# Fitting a helical minibinder to an ABM domain

How do you cover a protein surface on which oily side chains sit right beside charged ones? Burying nonpolar surface generally favors association, but burying a polar group costs it its water, so it needs a suitable partner. That was the problem posed by our target, an ABM domain-containing protein from Actinomycetes, whose site mixed aromatic and aliphatic residues with arginines and aspartates.

The target had this sequence: MSMHETTTLLFRNTMRITDGHMAGFRAAVARAVAFAERHGPQLMVQTFVDEERMLAHSFQLYRDSDAVRAHWRLADPYIREVMEHCRVECFEVFGEPDADVVAGVRSALGDQCVPAFSPRVAGFVRFATAPGA

We began with this 66-residue minibinder: SERERILAELDEIMDELLEMILEQEFRVREMEKRGDDPKAIKEAKDYLESLYKEFHAATDEFEALQ

The two are predicted to dock like this:
């Protein structure tokens, strides 16, 4: 029955930016997002900053667990560069990831935080193309 | 410039490799679901690993030239 929207995974990563690292964080994020846009498997990546709290929120939408596996393998140096400027404060996975993806999330986070996993109840994705393109 | 041309070629190679990687990831998962011969699954996984290695080599060269 269900199509791609029942296999999609939404990741939300809340990062605590290291004091004095805001400029480095922004630059590393810009490079990571540019790579993902050109060559990454994500359907969407959006990263937002709350400068007063020194927090960032990254939202990444994947078609399925295979896309997550590819992202981790393809983007590792960019991920490491971002993590030089922050620590993970909260990590949330929405959908039903494969067991090895669950294990990979836990391993990557180590003792930074305990990830939260929330299965899907309902949802859809719709991206509009600009008229006249 | 030759540098800009090489960077453009590397971008194209990485795009092609990403498509191949996603197709092969799906193929491996389908083989596992079906319970295919373990040797066939291993060969498919070995090919997948070779695609990742090629991608990393392209990324390394891209980063070195940038």

All structures here were modeled, and every effect on binding is a computed estimate that has not been tested by experiment.

The binder met the target with two helices. The first ran from the target's H39 and P41 to its D66 and R69, while the second lay against the target's A70, R73, L74 and Y78. Each candidate carried one substitution and was compared with the baseline, the best design up to that point.

## Candidate 1: E49K

On the binder's second helix, E49 formed a salt bridge with the target's R73. Lysine reversed its charge, and predicted binding became far weaker. The model no longer placed the binder with confidence, so there were no new contacts to read. Most likely, an attraction to the arginine had turned into a repulsion. We kept the glutamate.

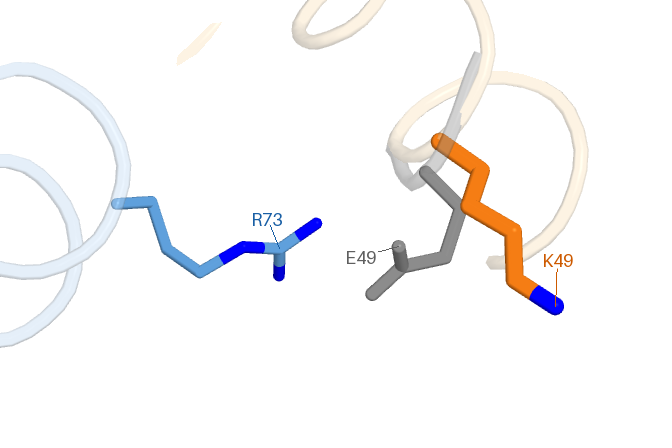
E49K is shown beside the target's R73, with the old side chain in gray, the new one in orange and target residues in blue. The close-ups each come from a single predicted structure, whose polar contacts are dashed; a bond that most other predictions lack is treated as absent in the text.

## Candidate 2: R29S

The binder's R29, on the first helix, had mixed company. It formed a salt bridge with the target's D66, but also lay against the target's R69, another positive charge. With serine there, predicted affinity was higher.

S29 only grazed the target's D66 and D98. Relief from repulsion by R69 may have been worth more than the lost salt bridge, a reminder to judge a charge by all its neighbors. R29S entered the baseline.

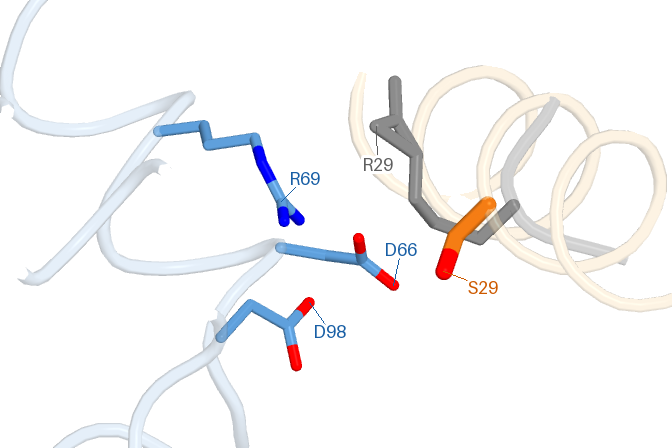
R29S is shown with the target's D66, R69 and D98.

## Candidate 3: D60H

The binder's D60 sat on the second helix without a lasting contact with the target. Changing it to histidine left predicted binding about the same. The ring found no partner either, and the baseline kept its aspartate.

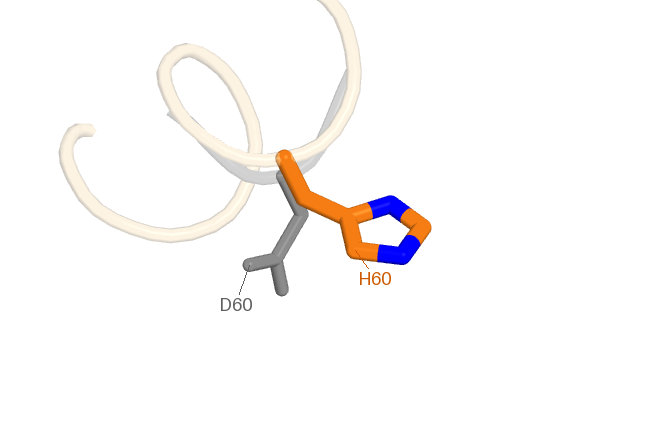
D60H is shown, with no target residue near enough to draw.

## Candidate 4: A40D

Here aspartate replaced the binder's A40, a second-helix residue that did not engage the target. Predicted affinity hardly moved. The added charge also stayed clear of the interface, and we did not carry it forward.

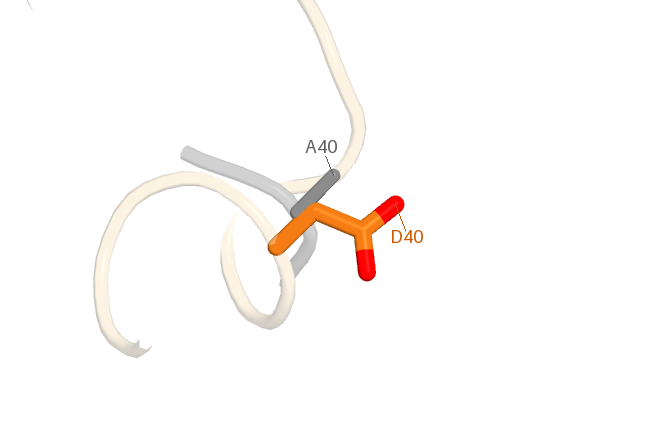
A40D appears without target residues, as none lies close enough.

## Candidate 5: Y52H

The binder's Y52, on the second helix, rested against the target's A70, R73 and L74. Histidine, a smaller and more polar ring, made this candidate a much poorer predicted binder. No reliable bound arrangement emerged. Perhaps histidine could not cover that partly nonpolar patch as tyrosine had, though without a trustworthy structure this remained a guess. Tyrosine stayed.

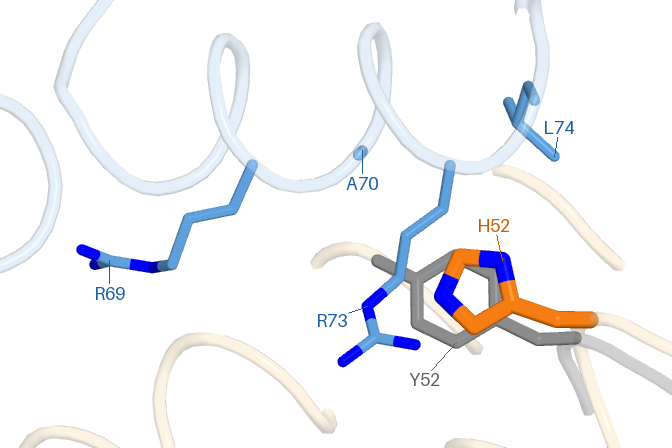
Y52H is shown among the target's R69, A70, R73 and L74.

## Candidate 6: F26H

Back on the first helix, the binder's F26 just brushed the target's D66. Exchanging it for histidine gave a better predicted binder.

H26 formed a hydrogen bond with D66. A phenyl ring has little to offer a carboxylate, whereas an imidazole can donate a hydrogen bond, and that probably accounted for the gain. F26H joined R29S in the baseline.

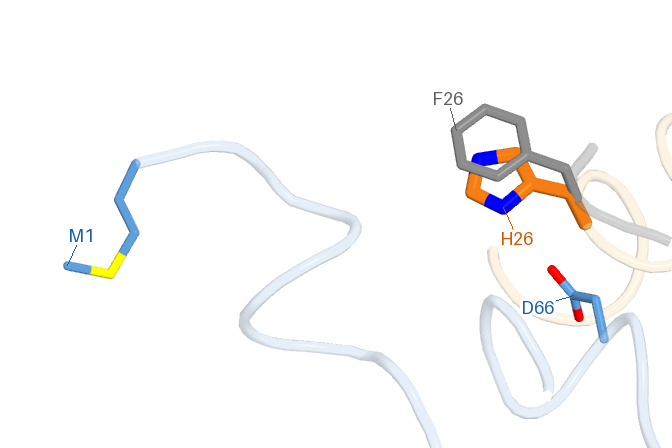
F26H is shown with the target's M1 and D66.

## Candidate 7: E12Q

The binder's E12, on the first helix, had no regular partner on the target. With its charge removed by substitution to glutamine, predicted binding was essentially unchanged. Q12 was just as uninvolved, and the baseline stood.

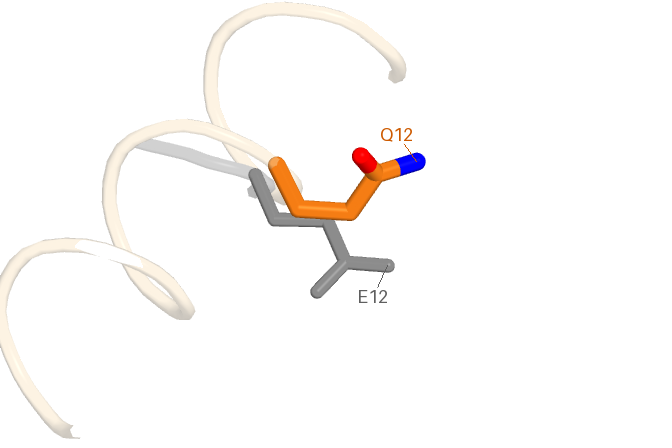
E12Q is shown, with the target too distant to be drawn.

## Candidate 8: E25L

On the first helix, the binder's E25 lay against the target's D66 and R69, its negative charge close to that of D66. Leucine took its place, and predicted affinity stayed about level.

L25 still touched both residues and also reached the target's A70. Elsewhere, however, the binder's H26 lost its hydrogen bond to D66, its L22 lost contact with the target's P41, and its Y52 came away from A70. Those losses may have offset any benefit of removing the like charge. We retained E25.

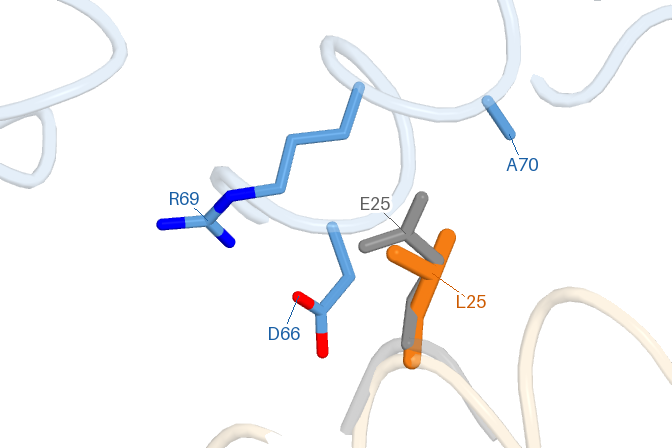
E25L is shown against the target's D66, R69 and A70.

## Candidate 9: E25H

The same glutamate, lying against the target's D66 and R69, was next changed to histidine. Predicted affinity was far lower.

H25 kept both contacts, while the binder's H26 again lost its hydrogen bond to D66. Since leucine had lost that bond without a net penalty, this alone could not explain the drop. Histidine may have lacked leucine's compensating nonpolar fit, but the contacts did not settle the matter. The baseline was unchanged.

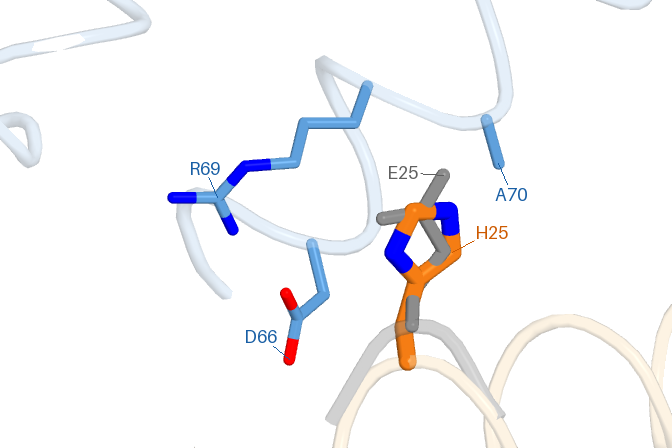
E25H is shown with the target's D66, R69 and A70.

## Candidate 10: L22V

The binder's L22 reached from the first helix to the target's P41 and A67. Shortening it to valine produced much weaker predicted binding.

V22 made only glancing contact with the target's P41 and A70. Valine is also nonpolar, but it branches close to the backbone and probably could not span the gap. It is also less comfortable in a helix. Leucine remained.

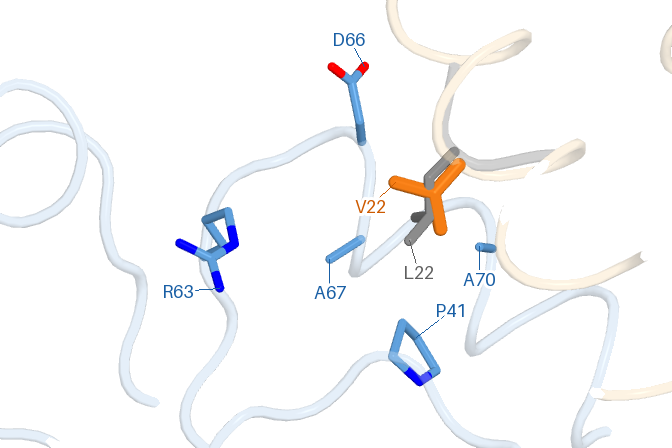
L22V is shown near the target's P41, R63, D66, A67 and A70.

## Candidate 11: Y52F

We returned to the binder's Y52 and its contacts with the target's A70, R73 and L74. Phenylalanine removed only the hydroxyl group. The result was a far poorer predicted binder.

F52 touched the same target residues, so the contacts did not explain the loss. The comparison suggested that the hydroxyl mattered, although no hydrogen bond from it to the target had been identified. We kept tyrosine.

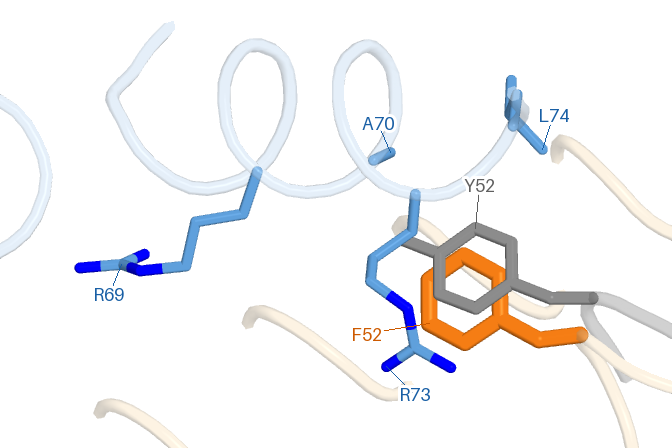
Y52F is shown beside the target's R69, A70, R73 and L74.

## Candidate 12: Y52E

Next, glutamate replaced that same tyrosine over the target's A70, R73 and L74. Predicted binding was weaker, though the drop was smaller than with histidine or phenylalanine.

E52 lay against R73 and formed a salt bridge with it, but gave up A70 and L74. Its neighbors rearranged too. The binder's E25 left the like charge of D66 and paired with R73, while the binder's E49 lost its own bridge to that arginine. The binder's I21 reached L74, and its L22 traded the target's P41 for A70.

The new charge pairs may have partly made up for the missing ring. Taken together, the variants suggested that this position wanted both tyrosine's large ring and its polar tip, and Y52 stayed.

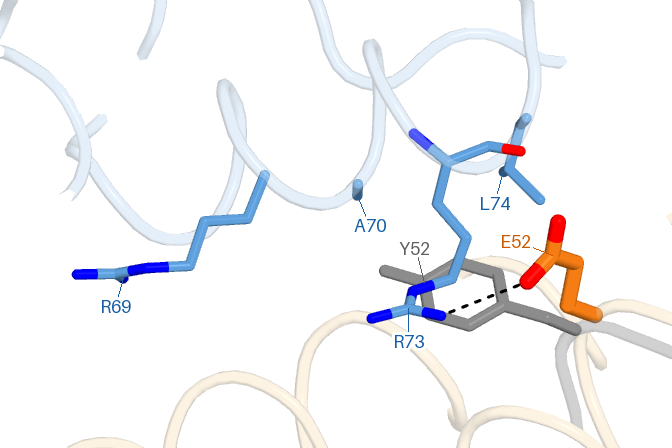
Y52E is shown with the target's R69, A70, R73 and L74.

## Candidate 13: K39E

The binder's K39, on the second helix, made no sustained contact with the target. Reversing its charge with glutamate had no appreciable effect on predicted affinity. E39 likewise had no target partner, which probably made the sign of its charge unimportant. The lysine was retained.

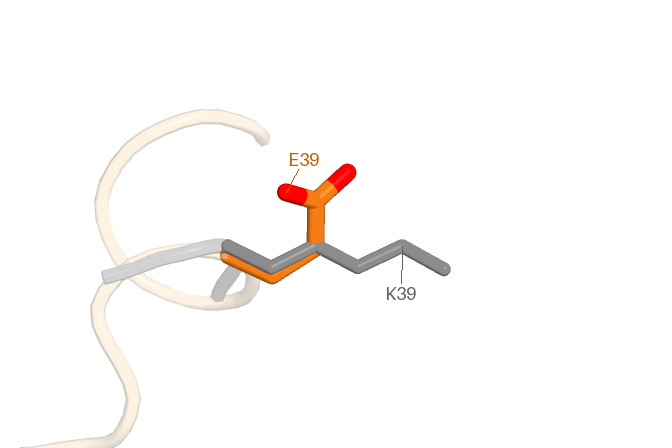
K39E is shown, with no target residue within drawing range.

## Candidate 14: T59N

Farther along the second helix, the binder's T59 skimmed the target's F35 and Y78. Once it became asparagine, predicted binding was stronger.

N59 settled against F35 and formed a hydrogen bond with Y78, and the binder's F55 gained contact with the target's H39. The amide extends farther than threonine's hydroxyl, which plausibly let it reach the tyrosine and tighten this end of the interface. T59N was added to the baseline.

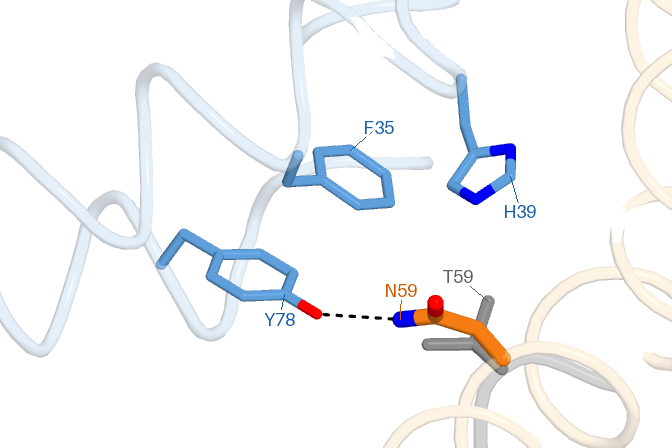
T59N is shown with the target's F35, H39 and Y78.

## Candidate 15: E54Q

The binder's E54, also on the second helix, had no persistent contact with the target. Its glutamine version was about as good a predicted binder as the baseline. Q54 made no lasting contact either and was not adopted.

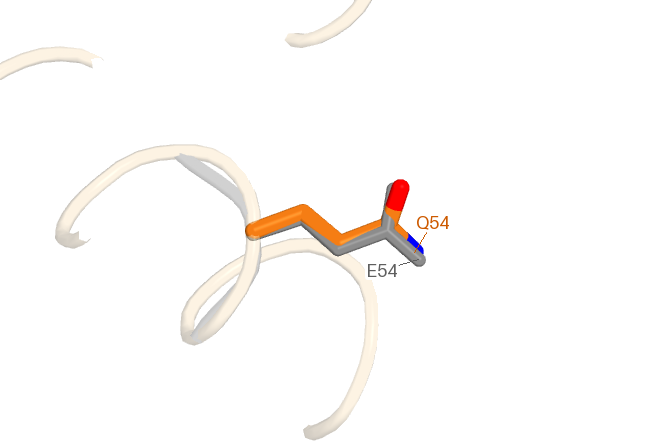
E54Q appears with no target residue close enough to include.

## Candidate 16: E12Q

Glutamine again replaced the binder's unpartnered E12, now in a baseline containing N59. Predicted affinity was once more about the same. Q12 still did not engage the target, and glutamate stayed.

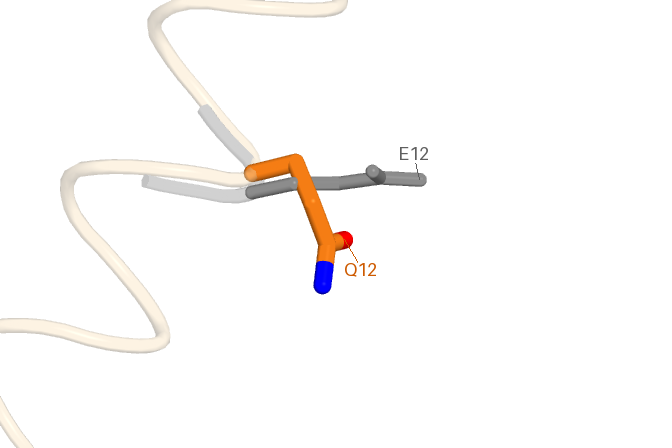
E12Q is shown without any nearby target residue.

## Candidate 17: D60H

The binder's D60, still free of regular target contacts, now sat next to N59 when histidine replaced it. Predicted binding held steady. Being next in sequence to an interface residue did not give H60 a partner, and the baseline stood.

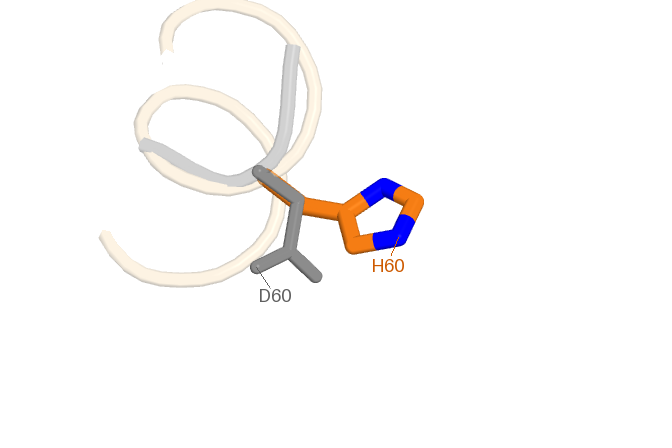
D60H is shown, with the target out of drawing range.

## Candidate 18: E2M

Near the start of the first helix, the binder's E2 made no stable contact with the target. Methionine there was neither a clearly better nor a clearly poorer predicted binder. Its nonpolar side chain found no target surface to settle on, and we kept E2.

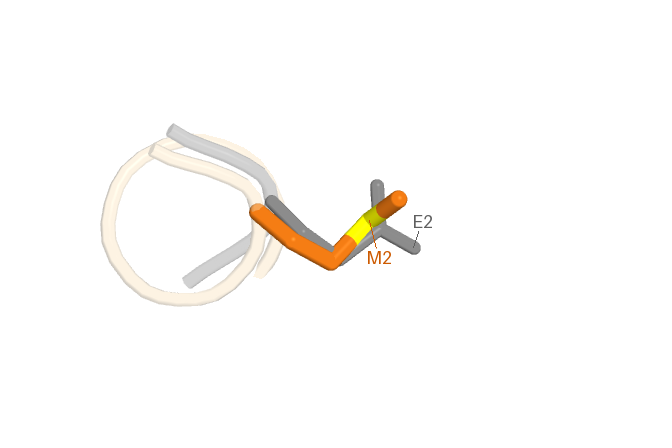
E2M is shown, with no target residue near enough to appear.

## R29S, F26H and T59N together

The best design overall was candidate 14, carrying R29S, F26H and T59N. Its predicted affinity was far higher than that of the starting design, and its interface was modeled with confidence.

This was its sequence: SERERILAELDEIMDELLEMILEQEHRVSEMEKRGDDPKAIKEAKDYLESLYKEFHAANDEFEALQ

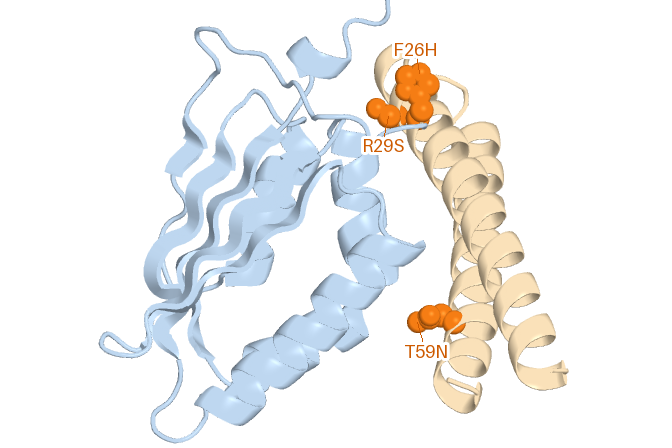
The final complex is shown with the target in pale blue, the binder in pale orange and the side chains that differ from the start as orange spheres.

So what did this target want? The predictions favored a nonpolar side chain with leucine's reach at binder position 22, against the target's P41 and A67, and tyrosine at 52, over its A70, R73 and L74. They favored an acid at 49 facing R73, a hydrogen-bonding histidine at 26 facing D66, and asparagine at 59 beside F35 and Y78. At 29, a small neutral serine was preferred to arginine near the target's R69, while position 25 accepted glutamate or leucine.

Other modeled contacts were never probed by substitution. The binder's D11 and M14 met the target's H39, its L18 met P41, and its F62 met R38. Its F55 lay against F35, H39 and L74, while its H56 and E63 formed hydrogen bonds with the backbone of R73 and with Y78, respectively.

The predictions argued against a positive charge at binder position 49, a shortened side chain at 22, histidine at 25, and every tested replacement of Y52, even phenylalanine. They offered no reward for the substitutions away from the interface, and favored polar groups placed where a suitable target partner was within reach.